Scientist: The target is a bacterial OmpR/PhoB-type domain-containing protein: MLILTFEDSEEEILNHIISCVNTGARAFQVIENAKTNLSFNGLEIDNINRLVRKQKQEIDLTFTEFEILYLLANNLGRVFSKEQIYDIVWKESYSGDYNIVMSHIRNLREKIEDNPSKPIYIQTVWGVGYRFNKNLSSGL

The starting binder is a nanobody: QVQLVESGGGLVRTGGSLRLSCAASGSVDENSLFKWYRQAPGLQREWIATIISENSIYYASSVEGRFTGSRENEETVYLYLNNLEPEDTAVYYCEVLVHKSLKRYWGQGTQVTVSS

A model of the two together, with the target as the first chain:
Amino acid sequence: MLILTFEDSEEEILNHIISCVNTGARAFQVIENAKTNLSFNGLEIDNINRLVRKQKQEIDLTFTEFEILYLLANNLGRVFSKEQIYDIVWKESYSGDYNIVMSHIRNLREKIEDNPSKPIYIQTVWGVGYRFNKNLSSGL
Amino acid sequence: QVQLVESGGGLVRTGGSLRLSCAASGSVDENSLFKWYRQAPGLQREWIATIISENSIYYASSVEGRFTGSRENEETVYLYLNNLEPEDTAVYYCEVLVHKSLKRYWGQGTQVTVSS
């Protein structure tokens, strides 16, 4: 059994391989490597290439903004406190002001939300922390 | 209160493998964060891995590809050490950041010694 994996940018090559297999009347299995690509209601997150697209247009995120976005989106629906986000993203225990996390969330919302004051992707759970909205995962 | 017990350390030859475990007792839930650290003699404690869930684990670049973390349940995590080198000799520590209390607890560590 031969297993080939392709990124979204390799669609043309994939289509040529599929065409060759079909004309040859041979069994061929295509396995898409979707575990690194997340898609939610027009927001696409590519962890391998560190690319984010909104409505198919690239959004330029800082390193830290991307790390926060991916953390939340890869743990769909889980609530993270600002202390937890700091520990994971900065990979250290920080005893200072965690407001830097809030600043990054605000900047991230300004880049990905249609209305940052009424966010649909990155939700605040008052008194607890932040989560990525689990109701967007069905491919819209 | 939370108590952590690390185990699985020992003496192993270069290229060998070990599985470390960290078992928590007390109020630890699925949303608590586990981390692995190590400390070699005379050096500062080095972050190795952060285990969020079975599908969400972060690694230090020094061990990525060789070490694999896993979370069996809300109270137990593992660290699989593969292709060990003498530079991996250290006391390995587990830390938990408890979700509800935001308190940190450390285990006493387990010694890993890699011989040439």

How does it sit, numbering each chain sequentially?

Colleague: The structures and binding outcomes here are all computed, not measured. In CDR1, Asn31 hydrogen-bonds to target Arg78 and Gln84, and Lys35 to target Asp87. Binder Leu33, with CDR2's Ile52 and Tyr58, gathers around target Ile88. In CDR3, Leu97 and Leu102 rest against target Gln84 and Glu83 respectively, while Arg104 forms a salt bridge with target Asp87. Each step alters the best design so far, the template.

Scientist: What does p.Leu97Met/p.His99Leu do?

Colleague: Predicted affinity increases, making this the template. Binder Met97 still lies against target Gln84. His99 only grazed the target, whereas Leu99 settles onto its Ser81, Gln84 and Val128, suggesting that a nonpolar side chain fits this patch.

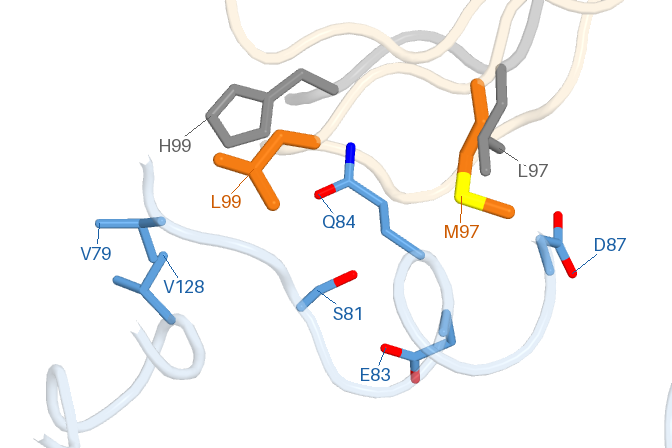
The substitutions p.Leu97Met/p.His99Leu, old side chains gray and new orange, with target residues including Ser81, Gln84 and Val128 in blue. Dashes in these pictures mark polar contacts in a single prediction; a bond that most other predictions lack is treated as absent in the text.

Scientist: And p.Ser56Gln/p.Arg104His?

Colleague: It scores below the template. Binder Ser56 hydrogen-bonded to target Asn75, and Arg104 paired with target Asp87. The variant cannot be placed reliably, so what becomes of those contacts is unknown.

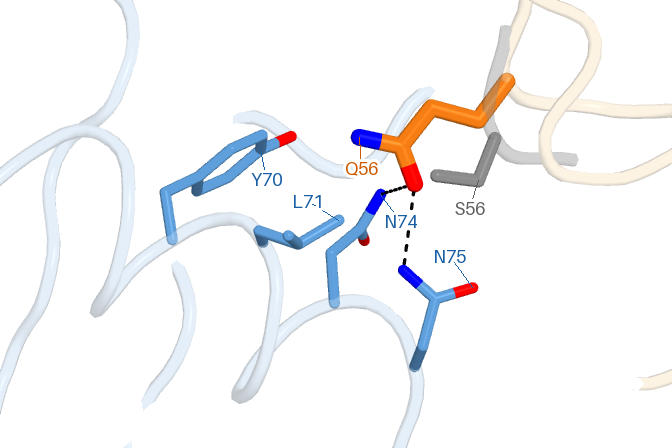
The p.Ser56Gln substitution beside target Tyr70, Leu71, Asn74 and Asn75.

Scientist: What about p.Asn55Thr?

Colleague: Computed binding is essentially unchanged, so the template stays. Either residue at this CDR2 position merely brushes target Asn74.

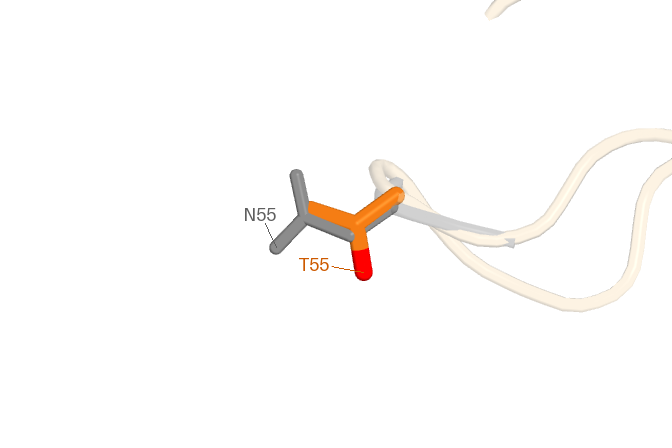
A close-up of p.Asn55Thr, with no target residue near enough to draw.

Scientist: How does p.Ser32Ala/p.Leu102Arg fare?

Colleague: It is predicted to bind better, and both substitutions carry forward. Binder Arg102 keeps leucine's packing against target Glu83, adding a salt bridge to it and hydrogen bonds to the target backbone at Gly127 and Val128. Binder position 32 loses its backbone bond to target Arg78 here. Neither substitution is tested alone.

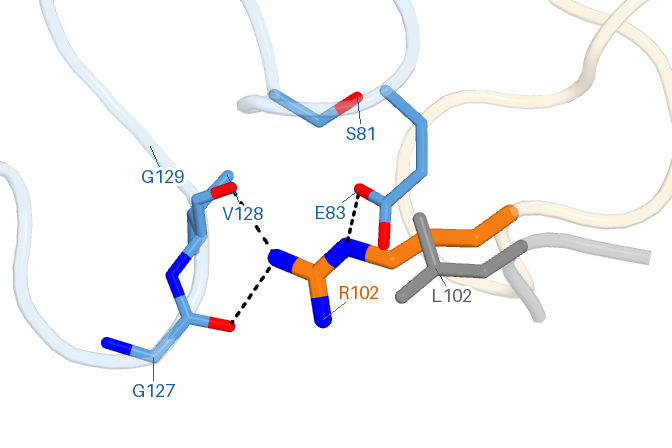
The p.Leu102Arg substitution with target Glu83, Gly127 and Val128.

Scientist: What follows from p.Arg104Lys?

Colleague: Predicted affinity holds level, and arginine stays. Lysine preserves the salt bridge to target Asp87 but drops a hydrogen bond to target Tyr98, so the positive charge may be what matters.

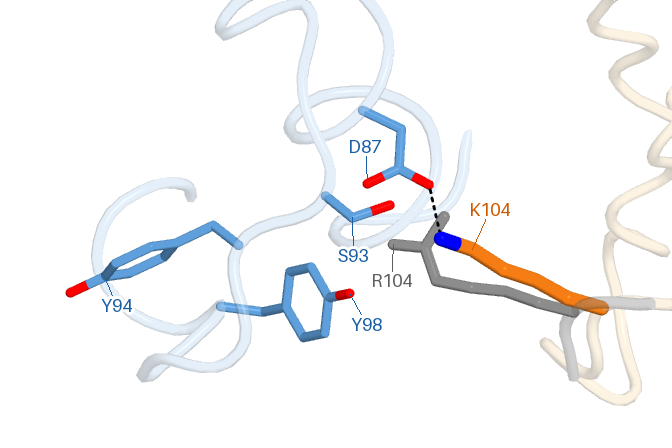
The p.Arg104Lys substitution near target Asp87 and Tyr98.

Scientist: And p.Asn31Leu/p.Thr50Leu?

Colleague: Computed binding goes down sharply. Binder Leu31 retains the backbone bonds and leans on target Arg78, while Leu50 presses against target Ile88, which threonine scarcely reached. These contacts don't explain the loss.

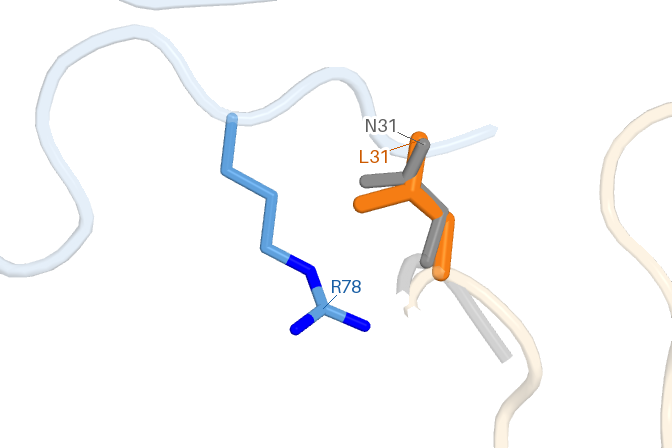
The p.Asn31Leu substitution beside target Arg78.

Scientist: What happens with p.Ile52Glu/p.Met97Tyr?

Colleague: It is a far poorer predicted binder, with no dependable placement. Binder Ile52 nestled against target Arg78, Phe80 and Ile88, and Met97 against target Glu83 and Gln84. Burying a charge in the largely greasy first site could be costly, as could tyrosine's bulk in the second.

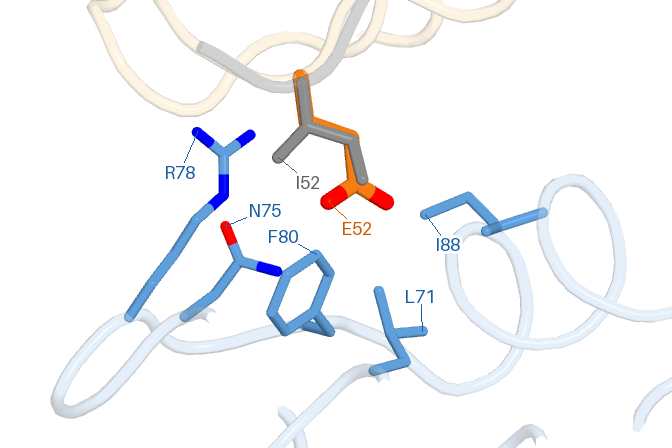
The p.Ile52Glu variant laid onto the template's pose, near target Arg78, Phe80 and Ile88.

Scientist: How about p.Leu99Arg/p.Arg104Tyr?

Colleague: Predicted affinity decreases greatly. The binder shifts, with Arg99 leaving leucine's patch and only skimming target Val79. Binder Tyr104 loses the salt bridge to target Asp87 and finds no stable partner. Some CDR1 contacts also go, and either substitution could be responsible.

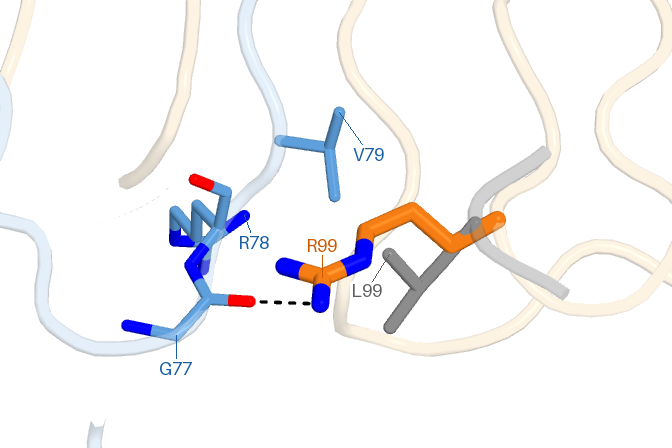
The p.Leu99Arg substitution near target Gly77, Arg78 and Val79, with the old binder laid onto the new pose.

Scientist: And p.Leu99His alone?

Colleague: This reversal is predicted to bind worse. Histidine keeps target Gln84 but gives up Phe80, Ser81 and Val128. The step isolates a benefit of binder Leu99, probably its broader packing.

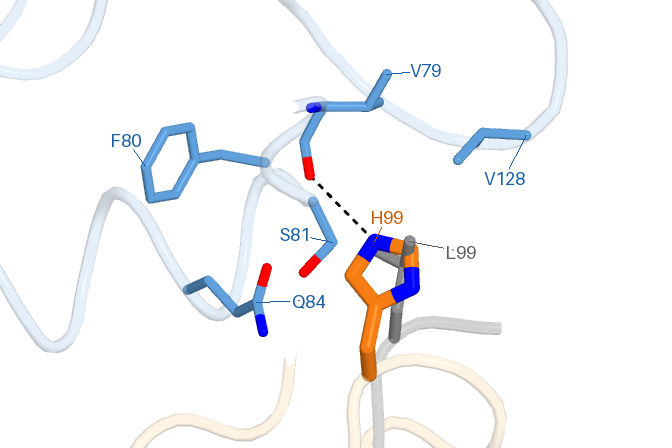
The p.Leu99His substitution among target Phe80, Ser81, Gln84 and Val128.

Scientist: What does p.Asn31Ser/p.Arg102Thr give?

Colleague: It scores about level with the template, which stays. Binder Ser31 makes the same backbone bonds. Thr102 still touches target Glu83 but lacks arginine's salt bridge and hydrogen bonds, so those look dispensable, unless serine compensates.

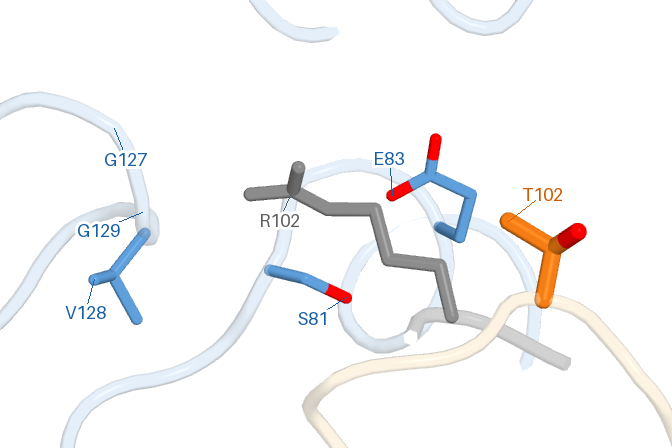
The p.Arg102Thr substitution with target Glu83, Gly127 and Val128.

Scientist: And p.Leu33Val?

Colleague: Computed binding goes up, and valine joins the template. The shorter side chain keeps target Ile88 but releases Gln84, and binder Tyr58 leaves target Ile88. Binder Lys35 gains a salt bridge with target Asp87. Trimming CDR1 may let the surfaces settle together better.

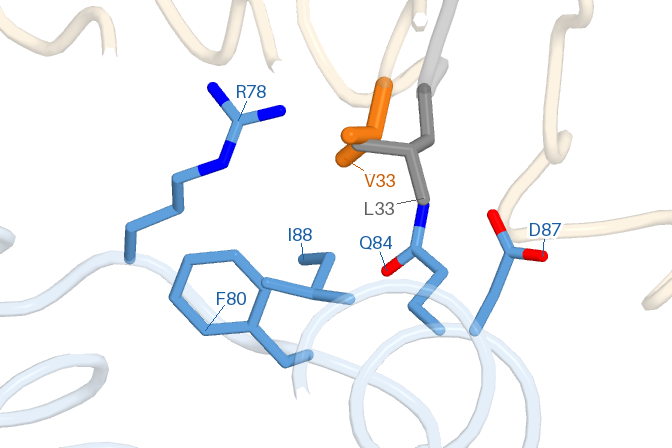
The p.Leu33Val substitution facing target Gln84, Asp87 and Ile88.

Scientist: What comes of p.Glu95Lys?

Colleague: Predicted affinity hardly moves, so glutamate stays. This CDR3 substitution turns a like-charge encounter with target Asp87 into a salt bridge. Binder Lys35 and Arg104 already pair with that aspartate, perhaps leaving little to gain.

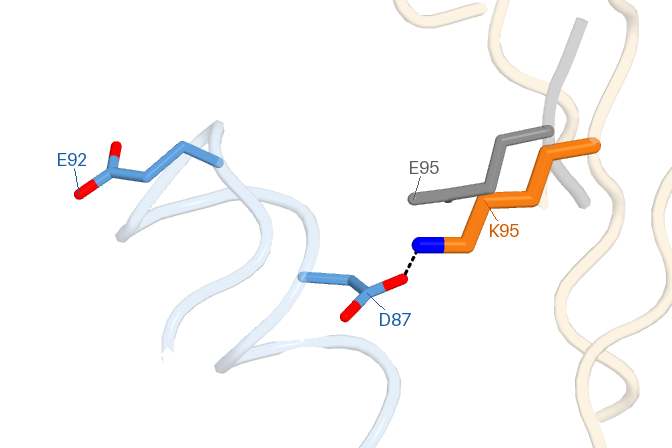
The p.Glu95Lys substitution near target Asp87 and Glu92.

Scientist: How does p.Tyr58Lys do?

Colleague: It is a poorer predicted binder. In this template, tyrosine lies against target Tyr70 and hydrogen-bonds to target Asn74. Lysine trades these for a salt bridge with target Glu67, and other contacts vanish, including binder Ser56's bond to target Asn75.

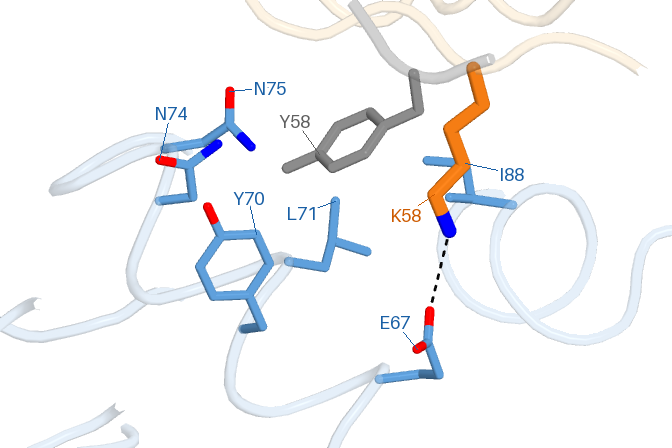
The p.Tyr58Lys substitution with target Glu67, Tyr70 and Asn74.

Scientist: And p.Thr50Arg/p.Tyr58Leu?

Colleague: That scores far below the template. Binder Arg50 meets target Ile88 as threonine did, but brings a charge to a nonpolar surface. Binder Leu58 holds none of tyrosine's contacts, and framework Trp47 parts from target Lys91. Both substitutions may contribute.

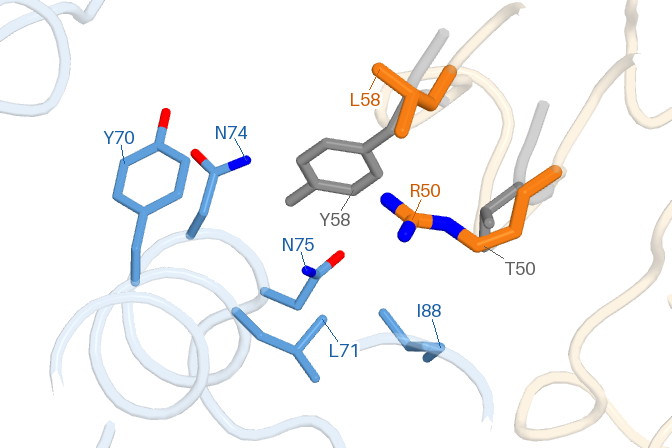
The substitutions p.Thr50Arg/p.Tyr58Leu near target Tyr70, Asn74 and Ile88.

Scientist: What about p.Met97Asn/p.Leu99Phe?

Colleague: Predicted affinity decreases. Binder Phe99 covers leucine's patch plus target Val79. Asn97 exchanges methionine's packing on target Glu83 and Asp87 for a hydrogen bond to the latter, and binder Glu30 loses its backbone bond to target Arg78. Lost packing or an oversized ring could be the cause.

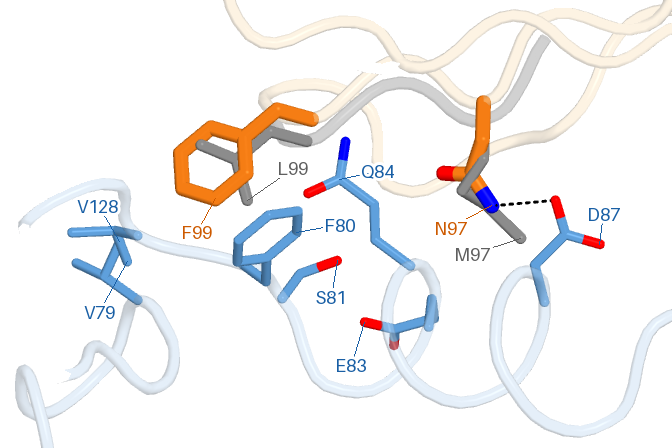
The substitutions p.Met97Asn/p.Leu99Phe with target Val79, Glu83, Gln84 and Asp87.

Scientist: And p.Tyr58Arg?

Colleague: Computed binding goes down. Arginine pairs with target Glu67 and touches target Ile88, but sheds the same contacts as lysine did. That salt bridge apparently cannot replace what tyrosine provides.

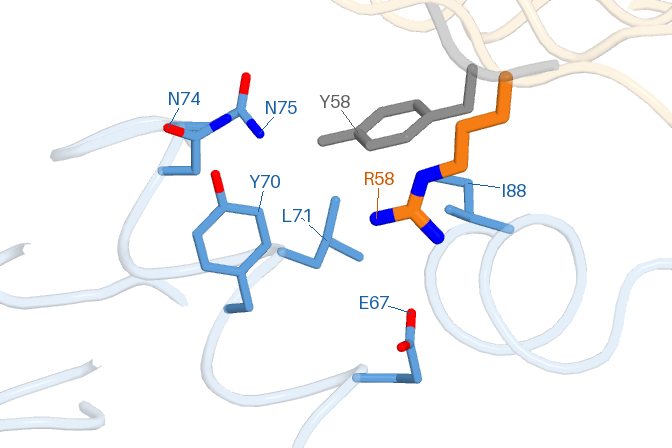
The p.Tyr58Arg substitution beside target Glu67, Tyr70 and Ile88.

Scientist: What does p.Thr50Ile do?

Colleague: It is predicted to bind better and becomes the template. Isoleucine stays against target Ile88 without threonine's hydroxyl, and binder Tyr58 returns there, plausibly completing a hydrophobic cluster. The gain comes despite binder Lys35 and Met97 losing contact with target Asp87. Leucine here accompanied a large loss, so shape may matter too, though that step had another template and a second substitution.

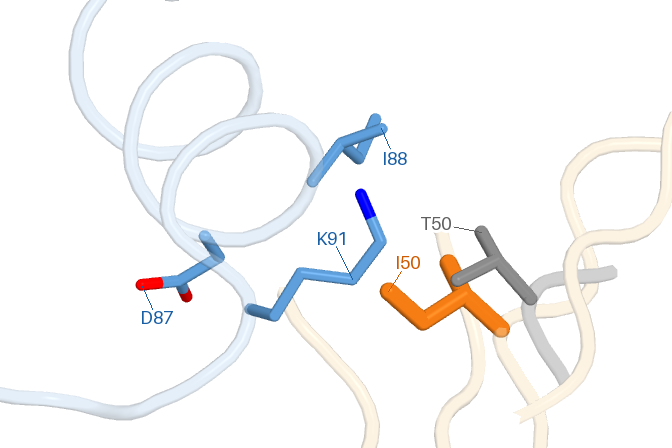
The p.Thr50Ile substitution with target Asp87, Ile88 and Lys91.

Scientist: Which design is best overall?

Colleague: The one carrying p.Ser32Ala/p.Leu33Val/p.Thr50Ile/p.Leu97Met/p.His99Leu/p.Leu102Arg scores far above the start, with a confidently predicted interface: QVQLVESGGGLVRTGGSLRLSCAASGSVDENAVFKWYRQAPGLQREWIAIIISENSIYYASSVEGRFTGSRENEETVYLYLNNLEPEDTAVYYCEVMVLKSRKRYWGQGTQVTVSS

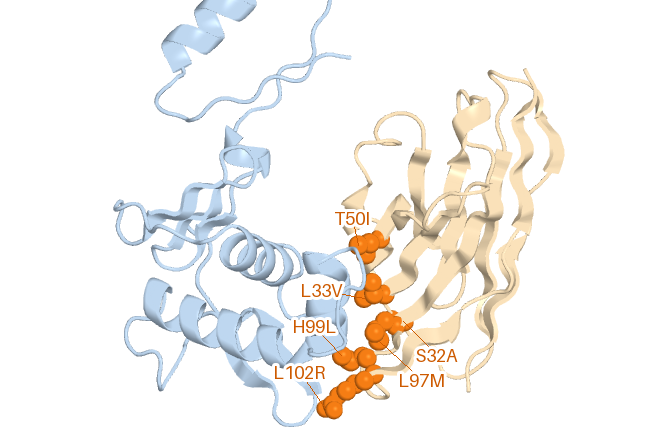
The whole final complex, target pale blue and binder pale orange, with side chains that differ from the start as orange spheres.

Scientist: So what does this target want from a binder?

Colleague: The predictions favor well-fitted nonpolar side chains on two patches. Binder Val33, Ile50, Ile52 and Tyr58 surround target Ile88. Binder Leu99 covers target Val79 to Ser81, Gln84 and Val128, with binder Met97 alongside. Single substitutions support the choices at 33, 50, 58 and 99.

Around these, the binder backbone at 30 to 32 and 52 holds target Arg78, and arginine or lysine at 104 pairs with target Asp87. Binder Arg102 complements target Glu83, though threonine seems tolerated.

The predictions disfavor histidine at binder position 99 and positive charges at 58. Charges at 50, 52 or 99 and losing the charge at 104 also look risky, though only paired substitutions show this. An extra salt bridge is no guarantee of better predicted binding.